The site on this winged helix-turn-helix transcriptional regulator from Cerasicoccus poses a problem of mixed chemistry: a binder must cover aliphatic and aromatic side chains spread over several helices while accommodating the charged residues around them. The starting design is a 63-residue, two-helix minibinder, and each mutant is made from and compared with the best design so far, the incumbent. All structures and effects on binding are computed, not measured.

Target sequence: MEQAARSAPPPITIDPLQEQCGVRAALDVVRGRWKPFIMYELHMRRCRYSELQAAIPQVSAQALTKQLRELEHDGVVKRTVIDDSPVRVVYELTEFGWTLGDILDRLEEWGNDFLKRRNPGHQSQVCE

Starting binder sequence: SSRTRRRRKQLRGAFSYMLGILEFLLAAAKGNEELMEEIMEWGEEVMEAYEEMMEELEEEERQ

The predicted pose of the binder on its target:
Amino acid sequence: MEQAARSAPPPITIDPLQEQCGVRAALDVVRGRWKPFIMYELHMRRCRYSELQAAIPQVSAQALTKQLRELEHDGVVKRTVIDDSPVRVVYELTEFGWTLGDILDRLEEWGNDFLKRRNPGHQSQVCE
Amino acid sequence: SSRTRRRRKQLRGAFSYMLGILEFLLAAAKGNEELMEEIMEWGEEVMEAYEEMMEELEEEERQ
Repeated sequence: MEQAARSAPPPITIDPLQEQCGVRAALDVVRGRWKPFIMYELHMRRCRYSELQAAIPQVSAQALTKQLRELEHDGVVKRTVIDDSPVRVVYELTEFGWTLGDILDRLEEWGNDFLKRRNPGHQSQVCE
Repeated sequence: SSRTRRRRKQLRGAFSYMLGILEFLLAAAKGNEELMEEIMEWGEEVMEAYEEMMEELEEEERQ
């Protein structure tokens, strides 16, 4: 990190947690065993509950419902009732939730490279 | 199968999301050991879930 390329940070004597409350807020939003998987699925398309369950078969219905409710409460996911017969409910990212999309797209690329480094025998698809 | 290939891609994408979030949070939490530890604990939990799902997928492919 080049400190000369940035203004010198202000002298900080405040609580480090106060200075990083945005970081803790972000952690609290994504905190959850299944939330990254939920958000990824909704980044790809809006989903009905059953479609999320099918994409994450290991999650219990109780955990999926709880974590969807938390994401909805945090404004990352919205629940839309489609007034068809029968009534259908779909989940999708809010506009705020989409702001993570660009960051996560770039990081998906990085993570694929990480997996290749971690599992060299597994990730190799010899093109020959 | 194409179904198994699609699910593998989905899992890798979700894992990339987690790693990216983890990297940004760790960099931003620099100097706050308690917060970094909490971020790492979350990362480990998600990694275990990912490894479980990938292991099940690999077993299905061997059949």

Predicted binding with the binder change G20→R improves. The glycine, in helix 1, only grazes target L107, whereas the arginine lies against target L104, hydrogen-bonds to its backbone and forms salt bridges with D105 and E108. A long, positive side chain appears to suit this acidic edge, and the mutant becomes the incumbent.

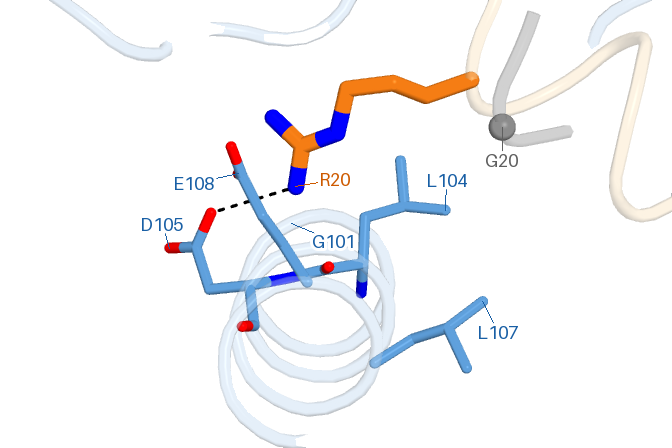
G20→R beside target L104, D105, L107 and E108, with the old side chain gray, the new one orange and target residues blue. Dashes in these pictures mark polar contacts in a single prediction; the text goes by what most predictions agree on, which may be fewer bonds.

The combination of L19→Q, R20→S and E48→K is worth a look, because it is predicted to impair binding. Serine gives up the arginine's bonds and just brushes target L104, while K48, in helix 2, loses the glutamate's salt bridge to target R33. Position 19 makes no lasting contact either way. The lost charge pairs plausibly explain the decline, and the incumbent stands.

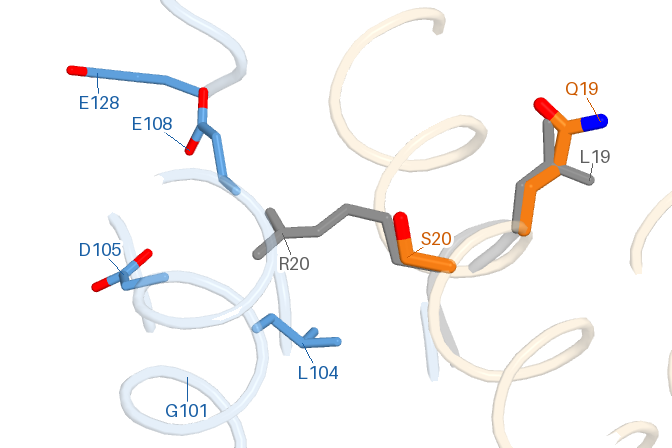
R20→S and L19→Q, with target L104, D105 and E108.

What N32→D produces in the model is weaker binding. Neither residue at this binder loop position keeps contact with the target, so the contacts do not explain the result. N32 is retained.

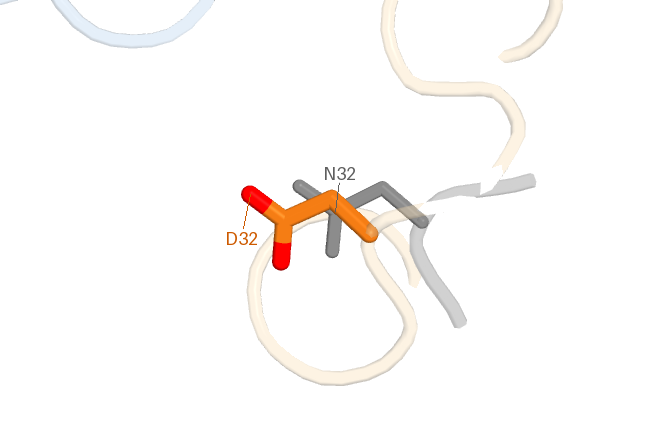
N32→D, with no target residue close enough to draw.

There is reason to expect that E45→Y makes binding weaker. The glutamate, in helix 2, rests against target R33, and the mutant cannot be placed reliably on the target. A bulky, neutral ring may suit that arginine less well than an acid does. The change is dropped.

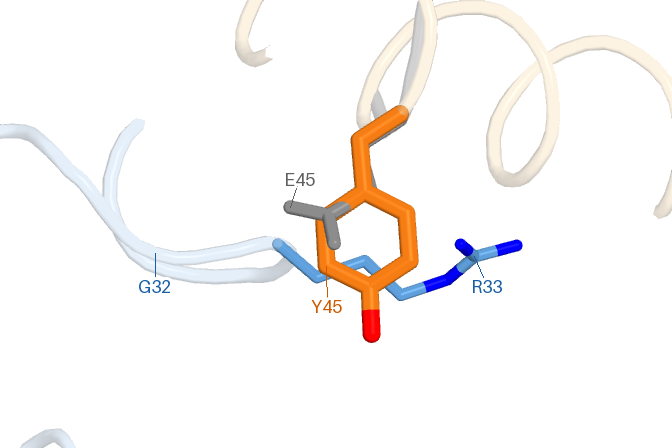
E45→Y beside target G32 and R33.

Modelled binding with R20→D, A29→R and V46→F worsens sharply. In the incumbent, R20 pairs with target D105 and E108, A29 grazes target V23, and V46 sits against target P36 and F37. The mutant has no dependable pose and is discarded. Repulsion between acids at position 20 or crowding at 46 could be responsible, but neither is isolated.

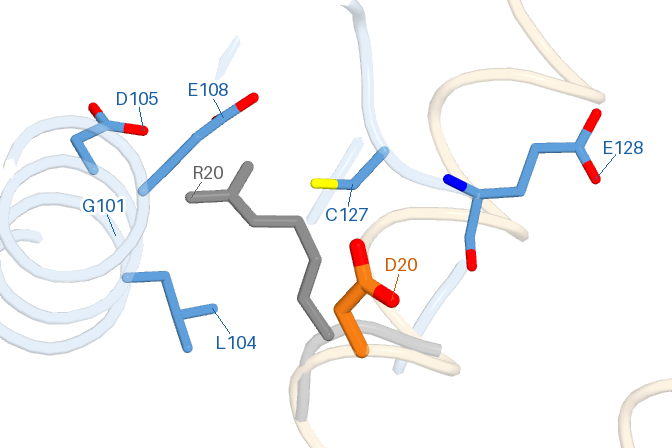
R20→D, with the mutant laid onto the earlier design's pose, near target L104, D105 and E108.

E56→D is of interest because it leaves predicted binding about the same. Both acids, late in helix 2, hydrogen-bond to target Q58, which suggests that this contact tolerates a shorter side chain. The incumbent keeps E56.

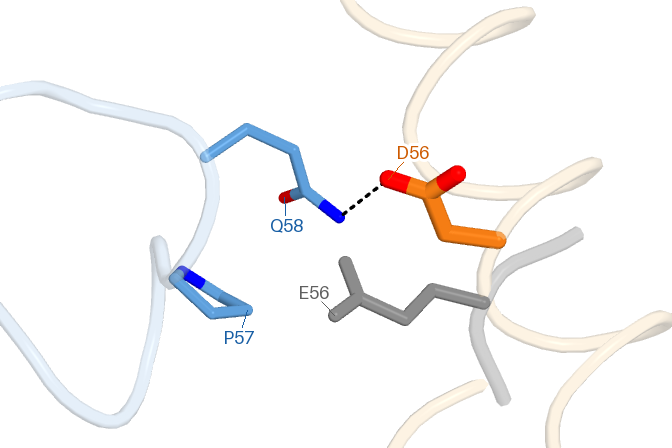
E56→D beside target P57 and Q58.

What I21→T, V46→Y and E52→K produce together is much weaker computed binding. Beforehand, I21 meets target L100 and L104, V46 meets target P36 and F37, and E52 pairs with target R33. Afterwards the binder's placement is uncertain. Lost hydrophobic contact, excess bulk and charge repulsion are all possible causes, and none of the changes is kept.

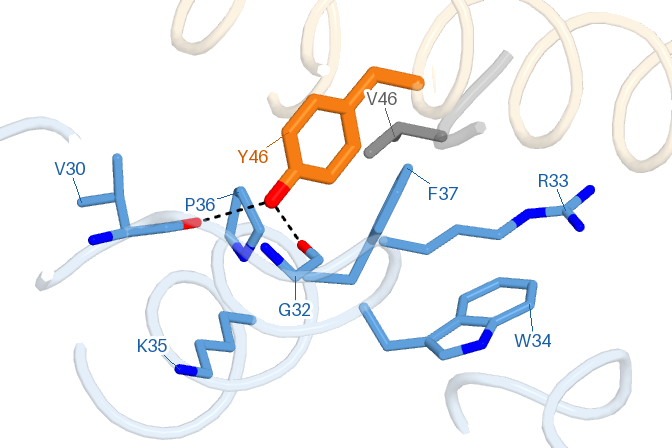
V46→Y among target R33, P36 and F37.

There is reason to expect that A14→K, I21→T and L35→W make binding far weaker. The original residues all contribute packing: A14 against target F37 and Y40, I21 against target L100 and L104, and L35 against target V23 and R24. The replacements may be too large or too polar for these surfaces, although the mutant yields no trustworthy pose to check. It is set aside.

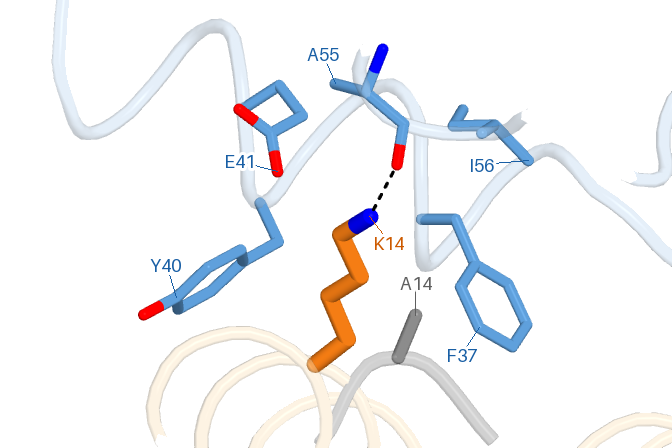
A14→K near target F37, Y40 and E41.

Predicted binding with E34→L holds roughly level. Either side chain, early in helix 2, only skims target R24, so the position seems peripheral. Binder M53 gains a contact with target P57 without evident benefit, and E34 stays.

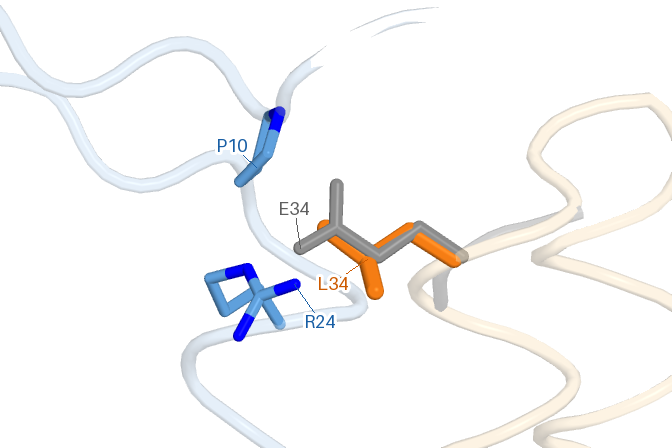
E34→L, with the old binder laid onto the new pose, near target P10 and R24.

L35→H merits attention because it greatly impairs modelled binding. Leucine lies against target V23 and R24, and histidine alone is enough to leave the complex without a reliable arrangement. This patch probably favors an aliphatic side chain over a polar ring, so L35 remains.

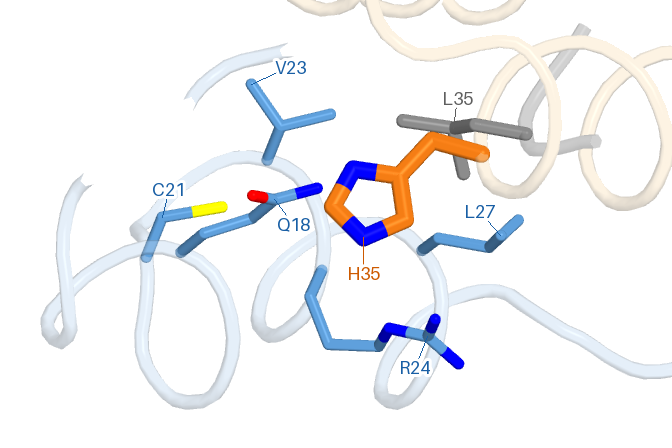
L35→H among target C21, V23, R24 and L27.

What M18→A produces is tighter predicted binding. Both residues touch target P36 from helix 1, so the contacts offer no clear explanation, though a methyl group may fit the space more easily. A18 joins R20 in the incumbent.

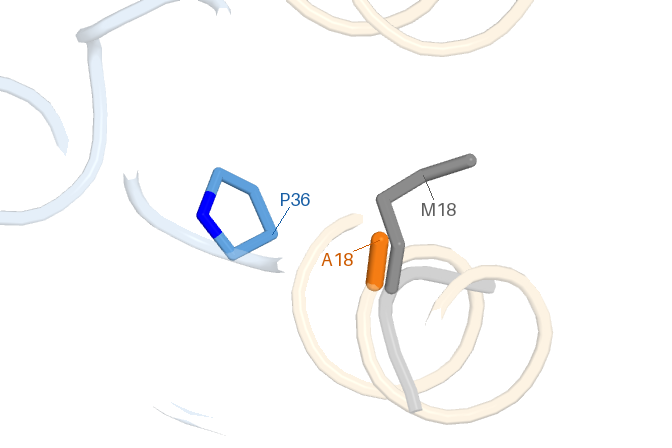
M18→A beside target P36.

There is reason to expect that Q10→I, L22→K and M36→R make binding stronger. In helix 1, the glutamine scarcely reaches target Y40 and E41, whereas isoleucine settles against Y40 and M44. Binder positions 22 and 36 have no persistent target contact before or after, and binder S16 gains a hydrogen bond to the backbone of target C127. The new hydrophobic packing may help, but credit belongs to the set, and all three changes are carried forward.

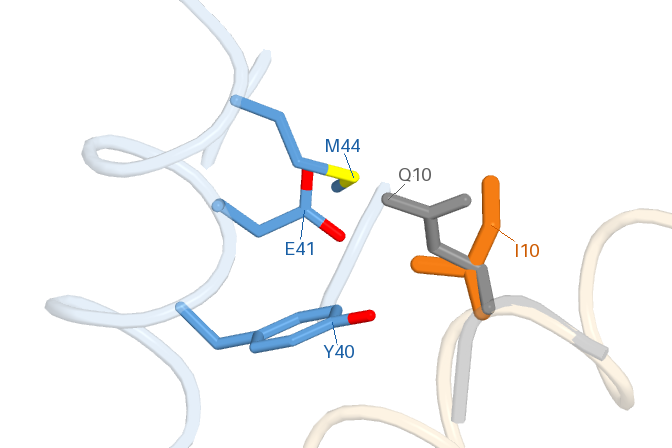
Q10→I beside target Y40, E41 and M44.

Computed binding with I21→L, A49→E and E56→M worsens greatly. L21 still touches target L100 and L104. E49 stays against target R33 and W34 and adds a salt bridge to R33, while M56 trades a hydrogen bond with target Q58 for packing against P57 and Q58. Meanwhile, binder E52 loses its own bridge to R33, and binder E38 and V46 lose packing against target R31 and P36, respectively. The new contacts may come at the expense of established ones, and the incumbent is unchanged.

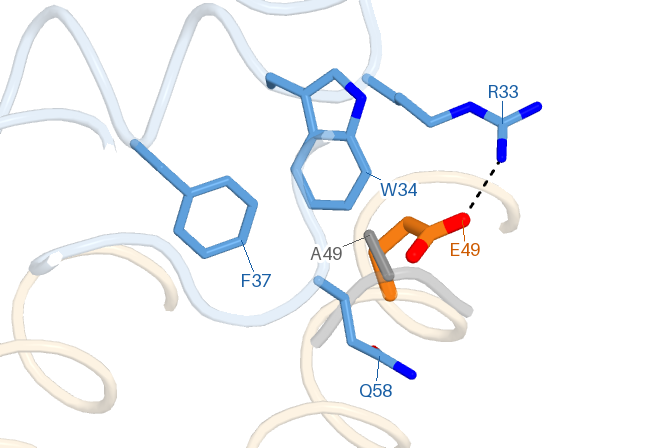
A49→E among target R33, W34, F37 and Q58.

The mutant with L35→K, E38→D and Y50→N is worth examining, because it is expected to impair binding severely. Along the incumbent's helix 2, L35 covers target V23 and R24, E38 bridges target R24 and R31, and Y50 leans on target F37. No convincing pose remains, and the mutant is dropped. Lysine beside an arginine, a shorter acid and a lost ring could each contribute.

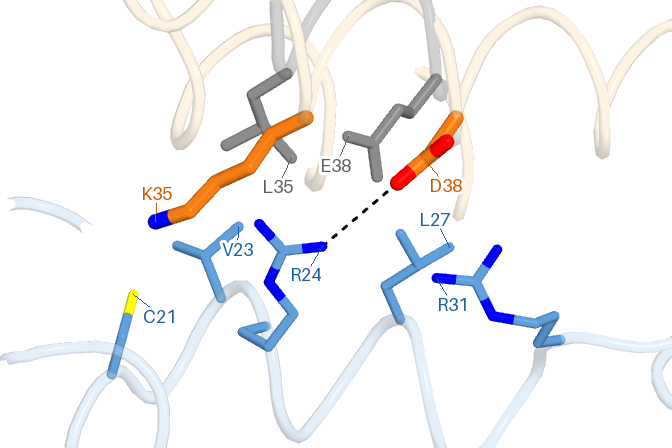
L35→K and E38→D, with target V23, R24, L27 and R31.

What Y17→F and E60→L produce in the model is tighter binding. Phenylalanine, in helix 1, keeps the tyrosine's contacts with target Y40 and L104 and adds M39, while position 60, in helix 2, has no stable contact in either form. Elsewhere, binder R7 gains a salt bridge to target E41 and a hydrogen bond to the backbone of A55, and binder S16 loses its bond to target C127. Removing the hydroxyl may suit these nonpolar surroundings, but the two changes are not tested separately. Both are kept.

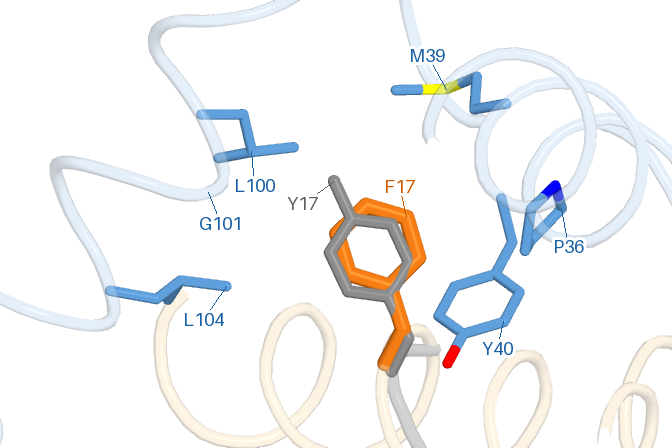
Y17→F among target M39, Y40, L100 and L104.

There is reason to expect that L19→K makes binding neither appreciably stronger nor weaker. Neither side chain steadily engages the target from this helix 1 position, which probably explains the tolerance. L19 stays.

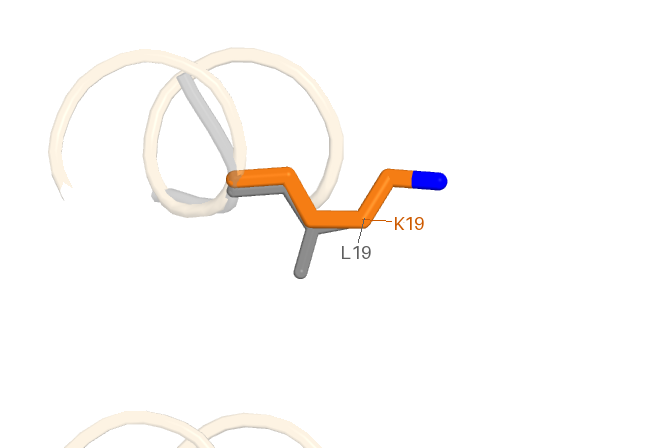
L19→K, with no target residue close enough to draw.

The best design overall carries Q10→I, Y17→F, M18→A, G20→R, L22→K, M36→R and E60→L. It is predicted to bind far better than the starting design, and its interface is modelled with confidence.

Final binder sequence: SSRTRRRRKILRGAFSFALRIKEFLLAAAKGNEELREEIMEWGEEVMEAYEEMMEELEELERQ

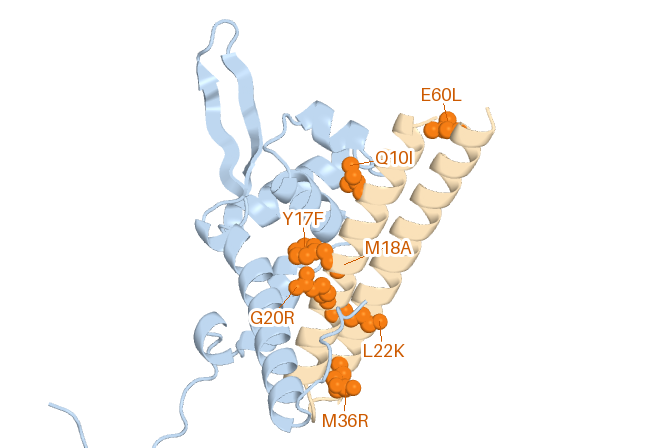
The final complex, with the target pale blue, the binder pale orange and side chains that differ from the start as orange spheres.

The predictions favor a binder with a hydrophobic face bordered by complementary charges. On helix 1, this means nonpolar I10 and F17 around target Y40, small A14 and A18 against target F37 and P36, and aliphatic I21 and L25 against target L100, V23 and L27. On helix 2, it means leucine at 35, compact V46 and A49, and larger Y50 and M53 over target F37. Binder W42, never varied, spans target L27 to P36 and hydrogen-bonds to the backbone there.

At the border, the predictions favor arginine at binder position 20 facing target D105, and the modelled interface also pairs binder R7 with target E41. Binder acids at 38, 48 and 52 meet target R24, R31 and R33, and either acid at 56 serves target Q58. Binder positions 19 and 34 appear tolerant. The predictions disfavor histidine at 35, tyrosine at 45 and aspartate at 32. On the less certain evidence of combined changes, they also argue against aromatic rings at 46, threonine at 21, charged replacements for the alanines at 14 and 49, and charge reversals at the salt bridges.